The binder, an antibody Fv, covers a patch of a cyanobacterial cytochrome P450 where helical segments meet an extended loop and nearby strands. The surface mixes hydrophobic side chains with polar and charged ones. All the structures and binding outcomes here come from modelling, and none has been measured.

The target sequence, which may be only part of the protein: MFQDPTQGAIAPTHSPAPLPEHNYEYGRHMLFGTLSFVQITIKLLHKLNYAEPNDWSRPLPTGQPNEVMAILTKKVRID

The starting Fv: VH: EVQLVESGGGLVQPGGSLRLSCAASGLTIEGKEMSWVRQAPGKGLEWVSVFEKFDITGNADSVKGRFTISRDNSKNTLYLQMNSLRAEDTAVYYCARADPWWALAVWGQGTTVTVSS VL: DIQMTQSPSSLSASVGDRVTITCRASQSIGELLNWYQQKPGKAPKLLIYAADNLESGVPSRFSGSGSGTDFTLTISSLQPEDFAIYYCQETASTDGGRTFGPGTKVDIK

Numbering runs sequentially along each chain. Binder residues carry HC or LC for the heavy or light chain, and residues without a prefix are the target's. Each mutant is made from, and compared with, the best design so far, the incumbent.

## Mutant 1: HC W102Q

HC W102, in CDR-H3, lies against W56, S57 and R58, and its backbone hydrogen-bonds to N54. With glutamine here, computed binding goes down. The model finds no reliable binding mode, so there are no new contacts to inspect. A flexible polar amide may be a poor replacement for a hydrophobic side chain at this spot.

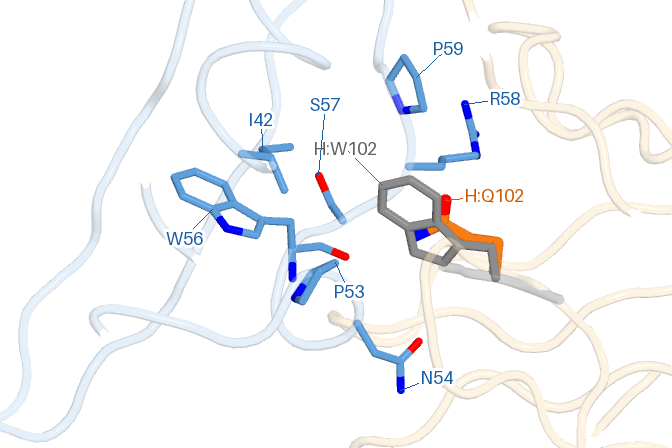
HC W102Q near N54, W56, S57 and R58, with the old side chain gray, the new one orange and target residues blue. Here and below, any dashes link polar atoms that lie close in one sampled model; only those that persist from model to model count as bonds in the text.

## Mutant 2: HC K53Y

In CDR-H2, HC K53 rests against D55 and W56. Tyrosine is predicted to be damaging, and again the complex cannot be placed with confidence. A flexible, positive side chain plausibly suits the neighbourhood of the acidic D55 better than a rigid ring.

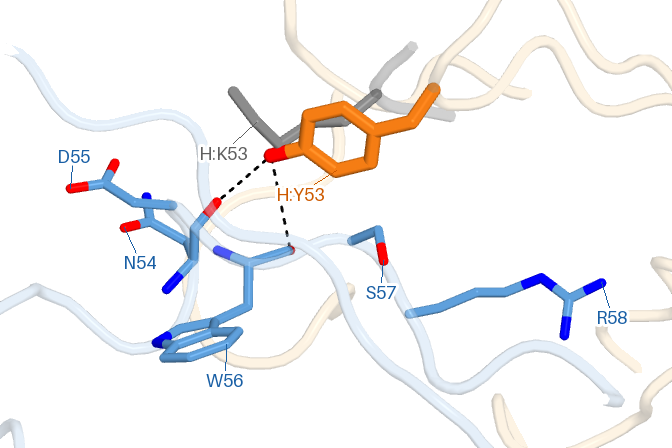
HC K53Y beside D55 and W56.

## Mutant 3: LC G30A

LC G30, in CDR-L1, only grazes Q39. The alanine mutant scores above the starting design in the model and becomes the incumbent. LC A30 now meets L35, as does LC L32, while HC W101 reaches Q39. The added methyl group probably helps seat CDR-L1 on a hydrophobic part of the helix.

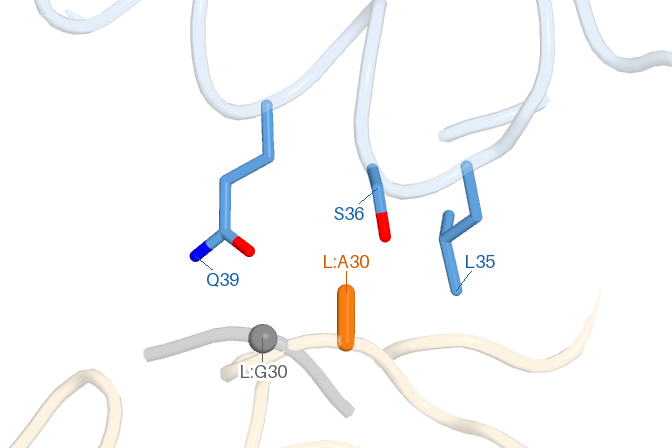
LC G30A facing L35, S36 and Q39.

## Mutant 4: LC R98Y

LC R98, in CDR-L3, touches R58, putting two positive charges close together. Tyrosine is predicted to be tolerated, with no real gain, and is not kept. It still contacts R58 and removes the like-charge pairing. However, the HC E52 salt bridge to R58 disappears, along with backbone hydrogen bonds to N54, so the changes may cancel.

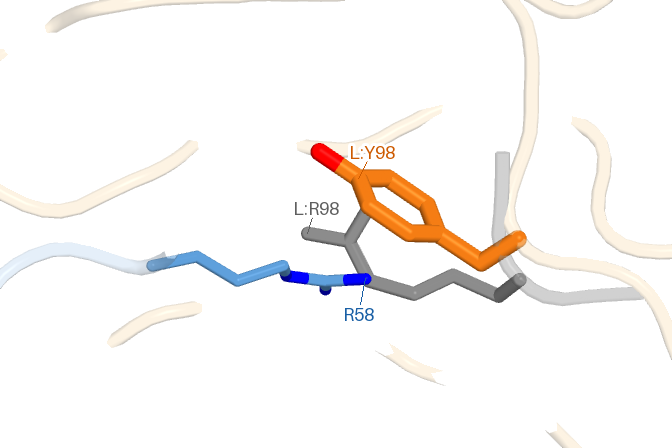
LC R98Y next to R58.

## Mutant 5: HC R97P

HC R97, at the base of CDR-H3, makes no lasting contact with the target. Proline leaves computed binding about level, and the incumbent stays. The new residue is also out of contact. Nearby interactions reshuffle, with the HC A98 backbone gaining a hydrogen bond to N54 as HC D99 loses one.

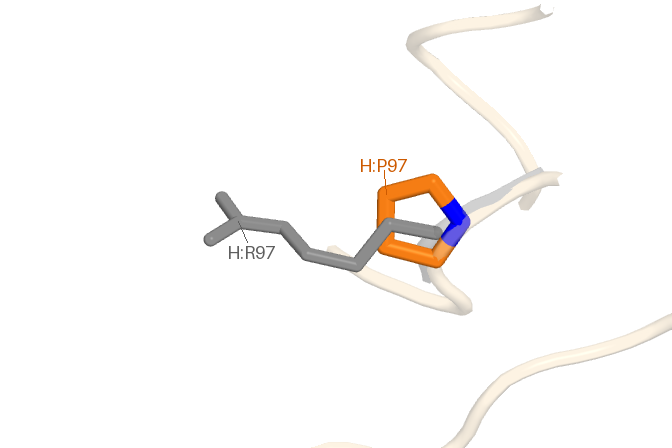
HC R97P, with no target residue close enough to draw.

## Mutant 6: LC A30G and LC G96A

LC A30 sits on L35, and LC G96, in CDR-L3, just brushes R58. The predicted effect of the pair is strongly negative, and no dependable complex emerges. The reversion removes a helpful methyl group, but the starting design docked with glycine there. That casts suspicion on LC G96A, where the loop may need glycine's small size or backbone freedom.

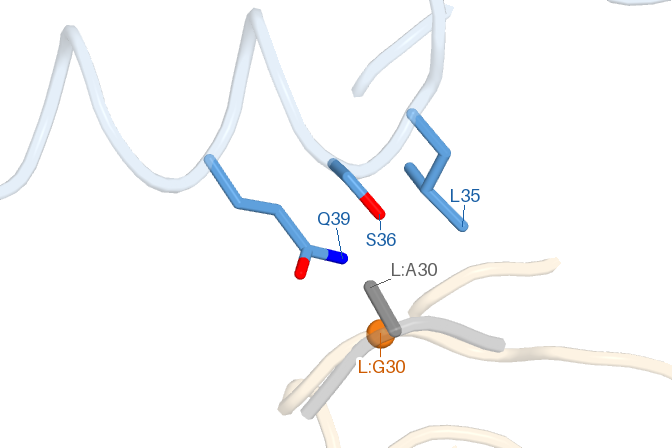
LC A30G near L35, S36 and Q39.

## Mutant 7: LC D95G

LC D95 lies in CDR-L3 without any persistent target contact. Its replacement by glycine is predicted to be neutral and is not carried forward. The glycine makes no steady contact either, which suggests that this carboxylate contributes little to the interface.

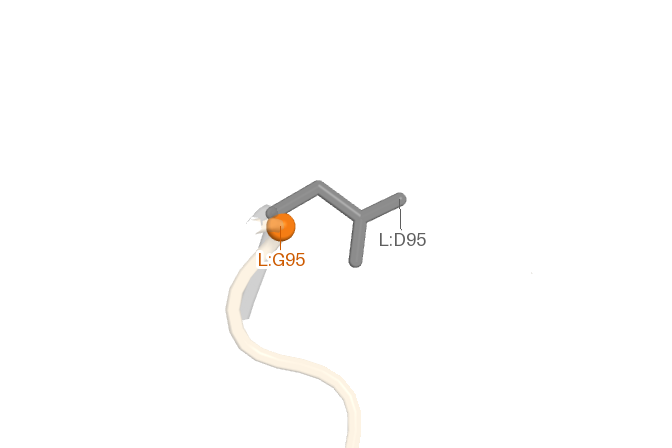
LC D95G, with no target residue within drawing range.

## Mutant 8: HC W101F

HC W101 spreads across Q39, I42, K43 and P53, with a backbone hydrogen bond to N54. On changing it to phenylalanine, computed binding goes down sharply. The smaller ring keeps most of these contacts but loses Q39. HC W102 also leaves W56, and CDR-L3 loses backbone hydrogen bonds to R58. The full indole seems to be needed to fill this site and hold the neighbouring loops in place.

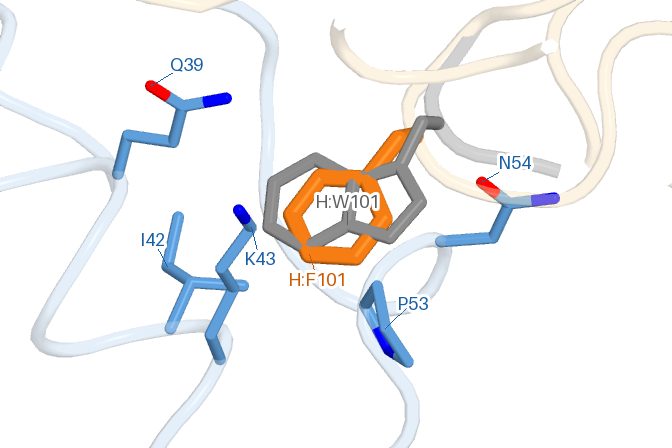
HC W101F among Q39, I42, K43, P53 and N54.

## Mutant 9: HC I56L and HC W102V

HC I56 touches L60, while HC W102 covers W56, S57 and R58 and bonds to N54 through its backbone. Together the substitutions are predicted to be advantageous, and both enter the incumbent.

HC L56 contacts R58 as well as L60, and HC V102 lies on P53. HC E52 and HC P100 gain packing against R58, and HC K32 forms a salt bridge with D55, though several hydrogen bonds to N54 are lost. Neither substitution can be credited alone. Still, tryptophan is evidently dispensable at HC 102, and the contrast with glutamine suggests that nonpolar character matters more than size.

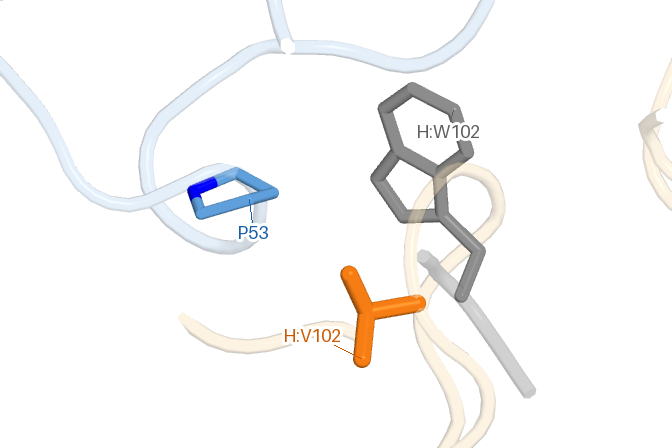
HC W102V beside P53, with the old binder superposed on the new pose.

## Mutant 10: HC E52V

HC E52, in CDR-H2, lies along R58 and forms a salt bridge with it. The valine mutant scores far below the incumbent in the prediction. Valine still touches R58 but cannot pair with its charge, and the contacts of HC F54 with S57, HC L56 with L60 and HC W101 with R58 fall away. The carboxylate probably helps organize the interface around the arginine.

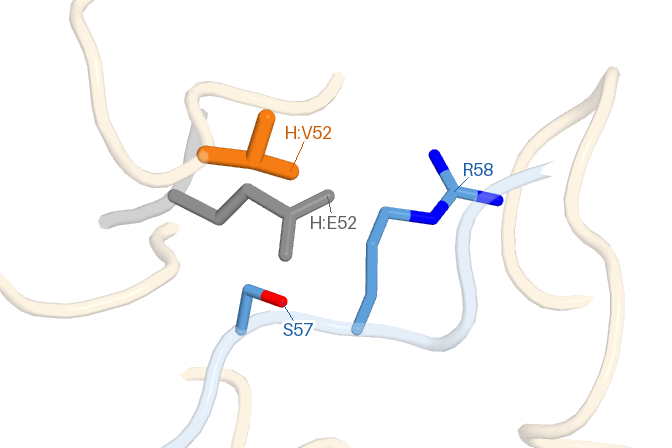
HC E52V near S57 and R58.

## Mutant 11: HC D99E

HC D99, in CDR-H3, rests against N54. With glutamate, computed binding goes up, and this mutant takes over as incumbent. HC E99 keeps the contact, and the HC V102 backbone gains a hydrogen bond to N54. The extra methylene may let the loop settle more comfortably there, enough to outweigh losing the HC K32 salt bridge to D55 and the HC L56 packing on L60.

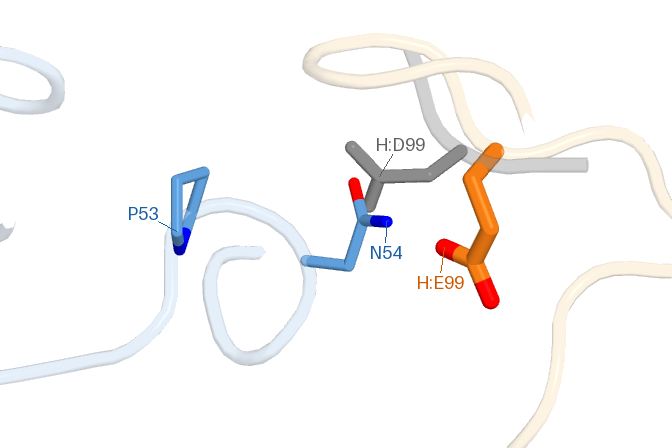
HC D99E beside P53 and N54.

## Mutant 12: LC E31L

LC E31 makes a salt bridge with K43 and a backbone hydrogen bond to Q39. Leucine is predicted to be severely damaging. It keeps the hydrogen bond and adds packing against Q39, but the ion pair is gone, and heavy-chain contacts around N54 and W56 rearrange. Extra nonpolar contact apparently cannot replace a countercharge for K43.

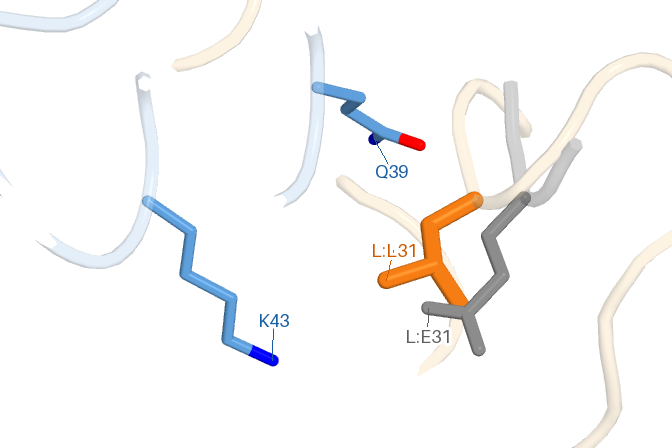
LC E31L facing Q39 and K43.

## Mutant 13: LC A92E

LC A92, in CDR-L3, makes only glancing contact with L35 and P59. With glutamate the predicted effect is heavily negative, and the model cannot settle on a pose. A longer, charged side chain is probably hard to accommodate between these nonpolar residues.

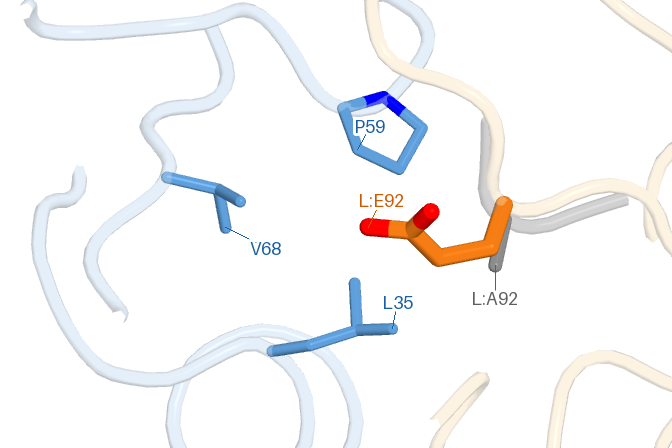
LC A92E near L35, P59 and V68, with the mutant superposed on the earlier design's pose.

## Mutant 14: HC P100A and LC S93G

HC P100 lies against R58 and P59, and LC S93 lightly touches the same pair. Computed binding goes down steeply for the double mutant. HC A100 leaves both residues and merely skims N54, whereas LC G93 keeps its faint contacts. Loss of the proline's packing and rigidity is a plausible cause, but both substitutions add flexibility, and their effects cannot be separated.

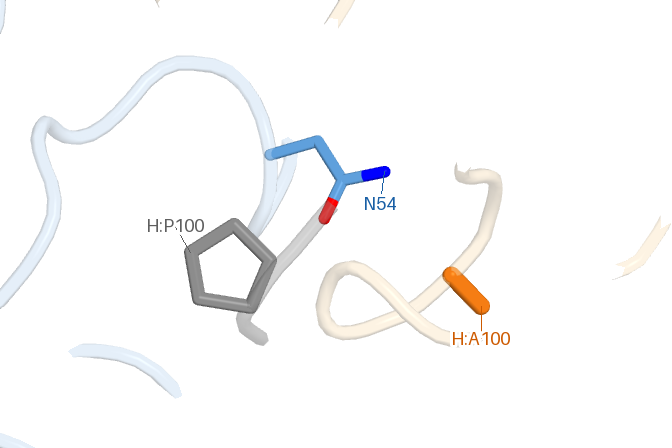
HC P100A near N54, with the old binder superposed on the new pose.

## Mutant 15: HC E52N and HC E99L

HC E52 is paired with R58, and HC E99 contacts N54. Replacing both yields a design that scores far below the incumbent in the model, with no trustworthy docked structure. Asparagine, like valine earlier, cannot make the salt bridge, and leucine puts a hydrocarbon beside a polar amide. Either or both could be responsible.

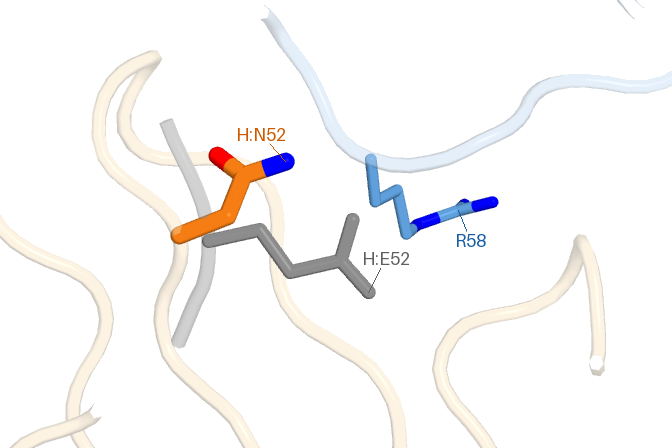
HC E52N beside R58, with the mutant superposed on the earlier design's pose.

## Mutant 16: HC L56M

In the incumbent, HC L56 is only loosely in touch with R58 and L60. Methionine is predicted to be tolerated, without clear benefit, and leucine stays. HC M56 does pack against L60, so a closer fit here seems to add little.

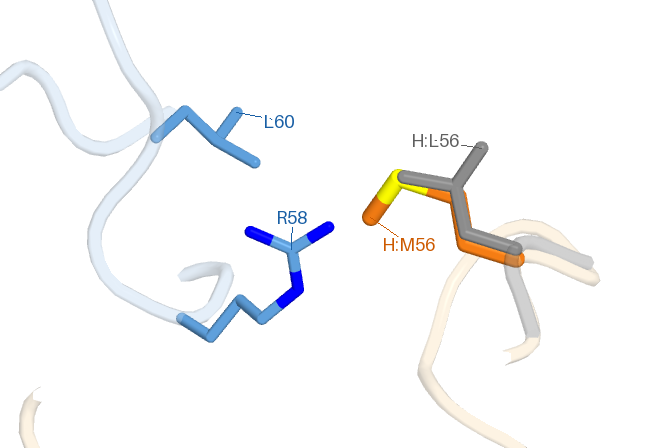
HC L56M near R58 and L60.

## The final design

The best design is mutant 11, carrying LC G30A, HC I56L, HC D99E and HC W102V. Its predicted binding is far better than that of the starting Fv, and its interface is modelled with confidence.

Its sequence: VH: EVQLVESGGGLVQPGGSLRLSCAASGLTIEGKEMSWVRQAPGKGLEWVSVFEKFDLTGNADSVKGRFTISRDNSKNTLYLQMNSLRAEDTAVYYCARAEPWVALAVWGQGTTVTVSS VL: DIQMTQSPSSLSASVGDRVTITCRASQSIAELLNWYQQKPGKAPKLLIYAADNLESGVPSRFSGSGSGTDFTLTISSLQPEDFAIYYCQETASTDGGRTFGPGTKVDIK

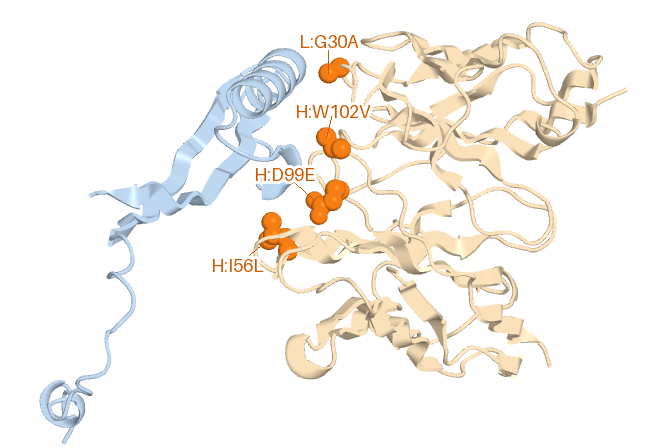
The final complex, with the target pale blue, the binder pale orange and side chains that differ from the start as orange spheres.

## What this target wants

The predictions favor a large aromatic anchor flanked by complementary charges. HC W101 is that anchor, contacting V38, Q39, I42, P53, W56, R58 and P59 in the final model and hydrogen-bonding to the S57 backbone. Acidic side chains are preferred at HC 52, opposite R58, and at LC 31, opposite K43.

Around this core, the models favor alanine at LC 30 against L35, lysine at HC 53 by D55 and W56, and glutamate at HC 99 against N54. Nonpolar residues suit HC 102, near P53, and HC 56, near L60. HC P100 and LC G96 look worth keeping, though each was changed only as part of a pair.

The changes the predictions disfavor are shrinking the anchor, neutralizing the acid of either salt bridge, and introducing tyrosine at HC 53, glutamine at HC 102 or glutamate at LC 92.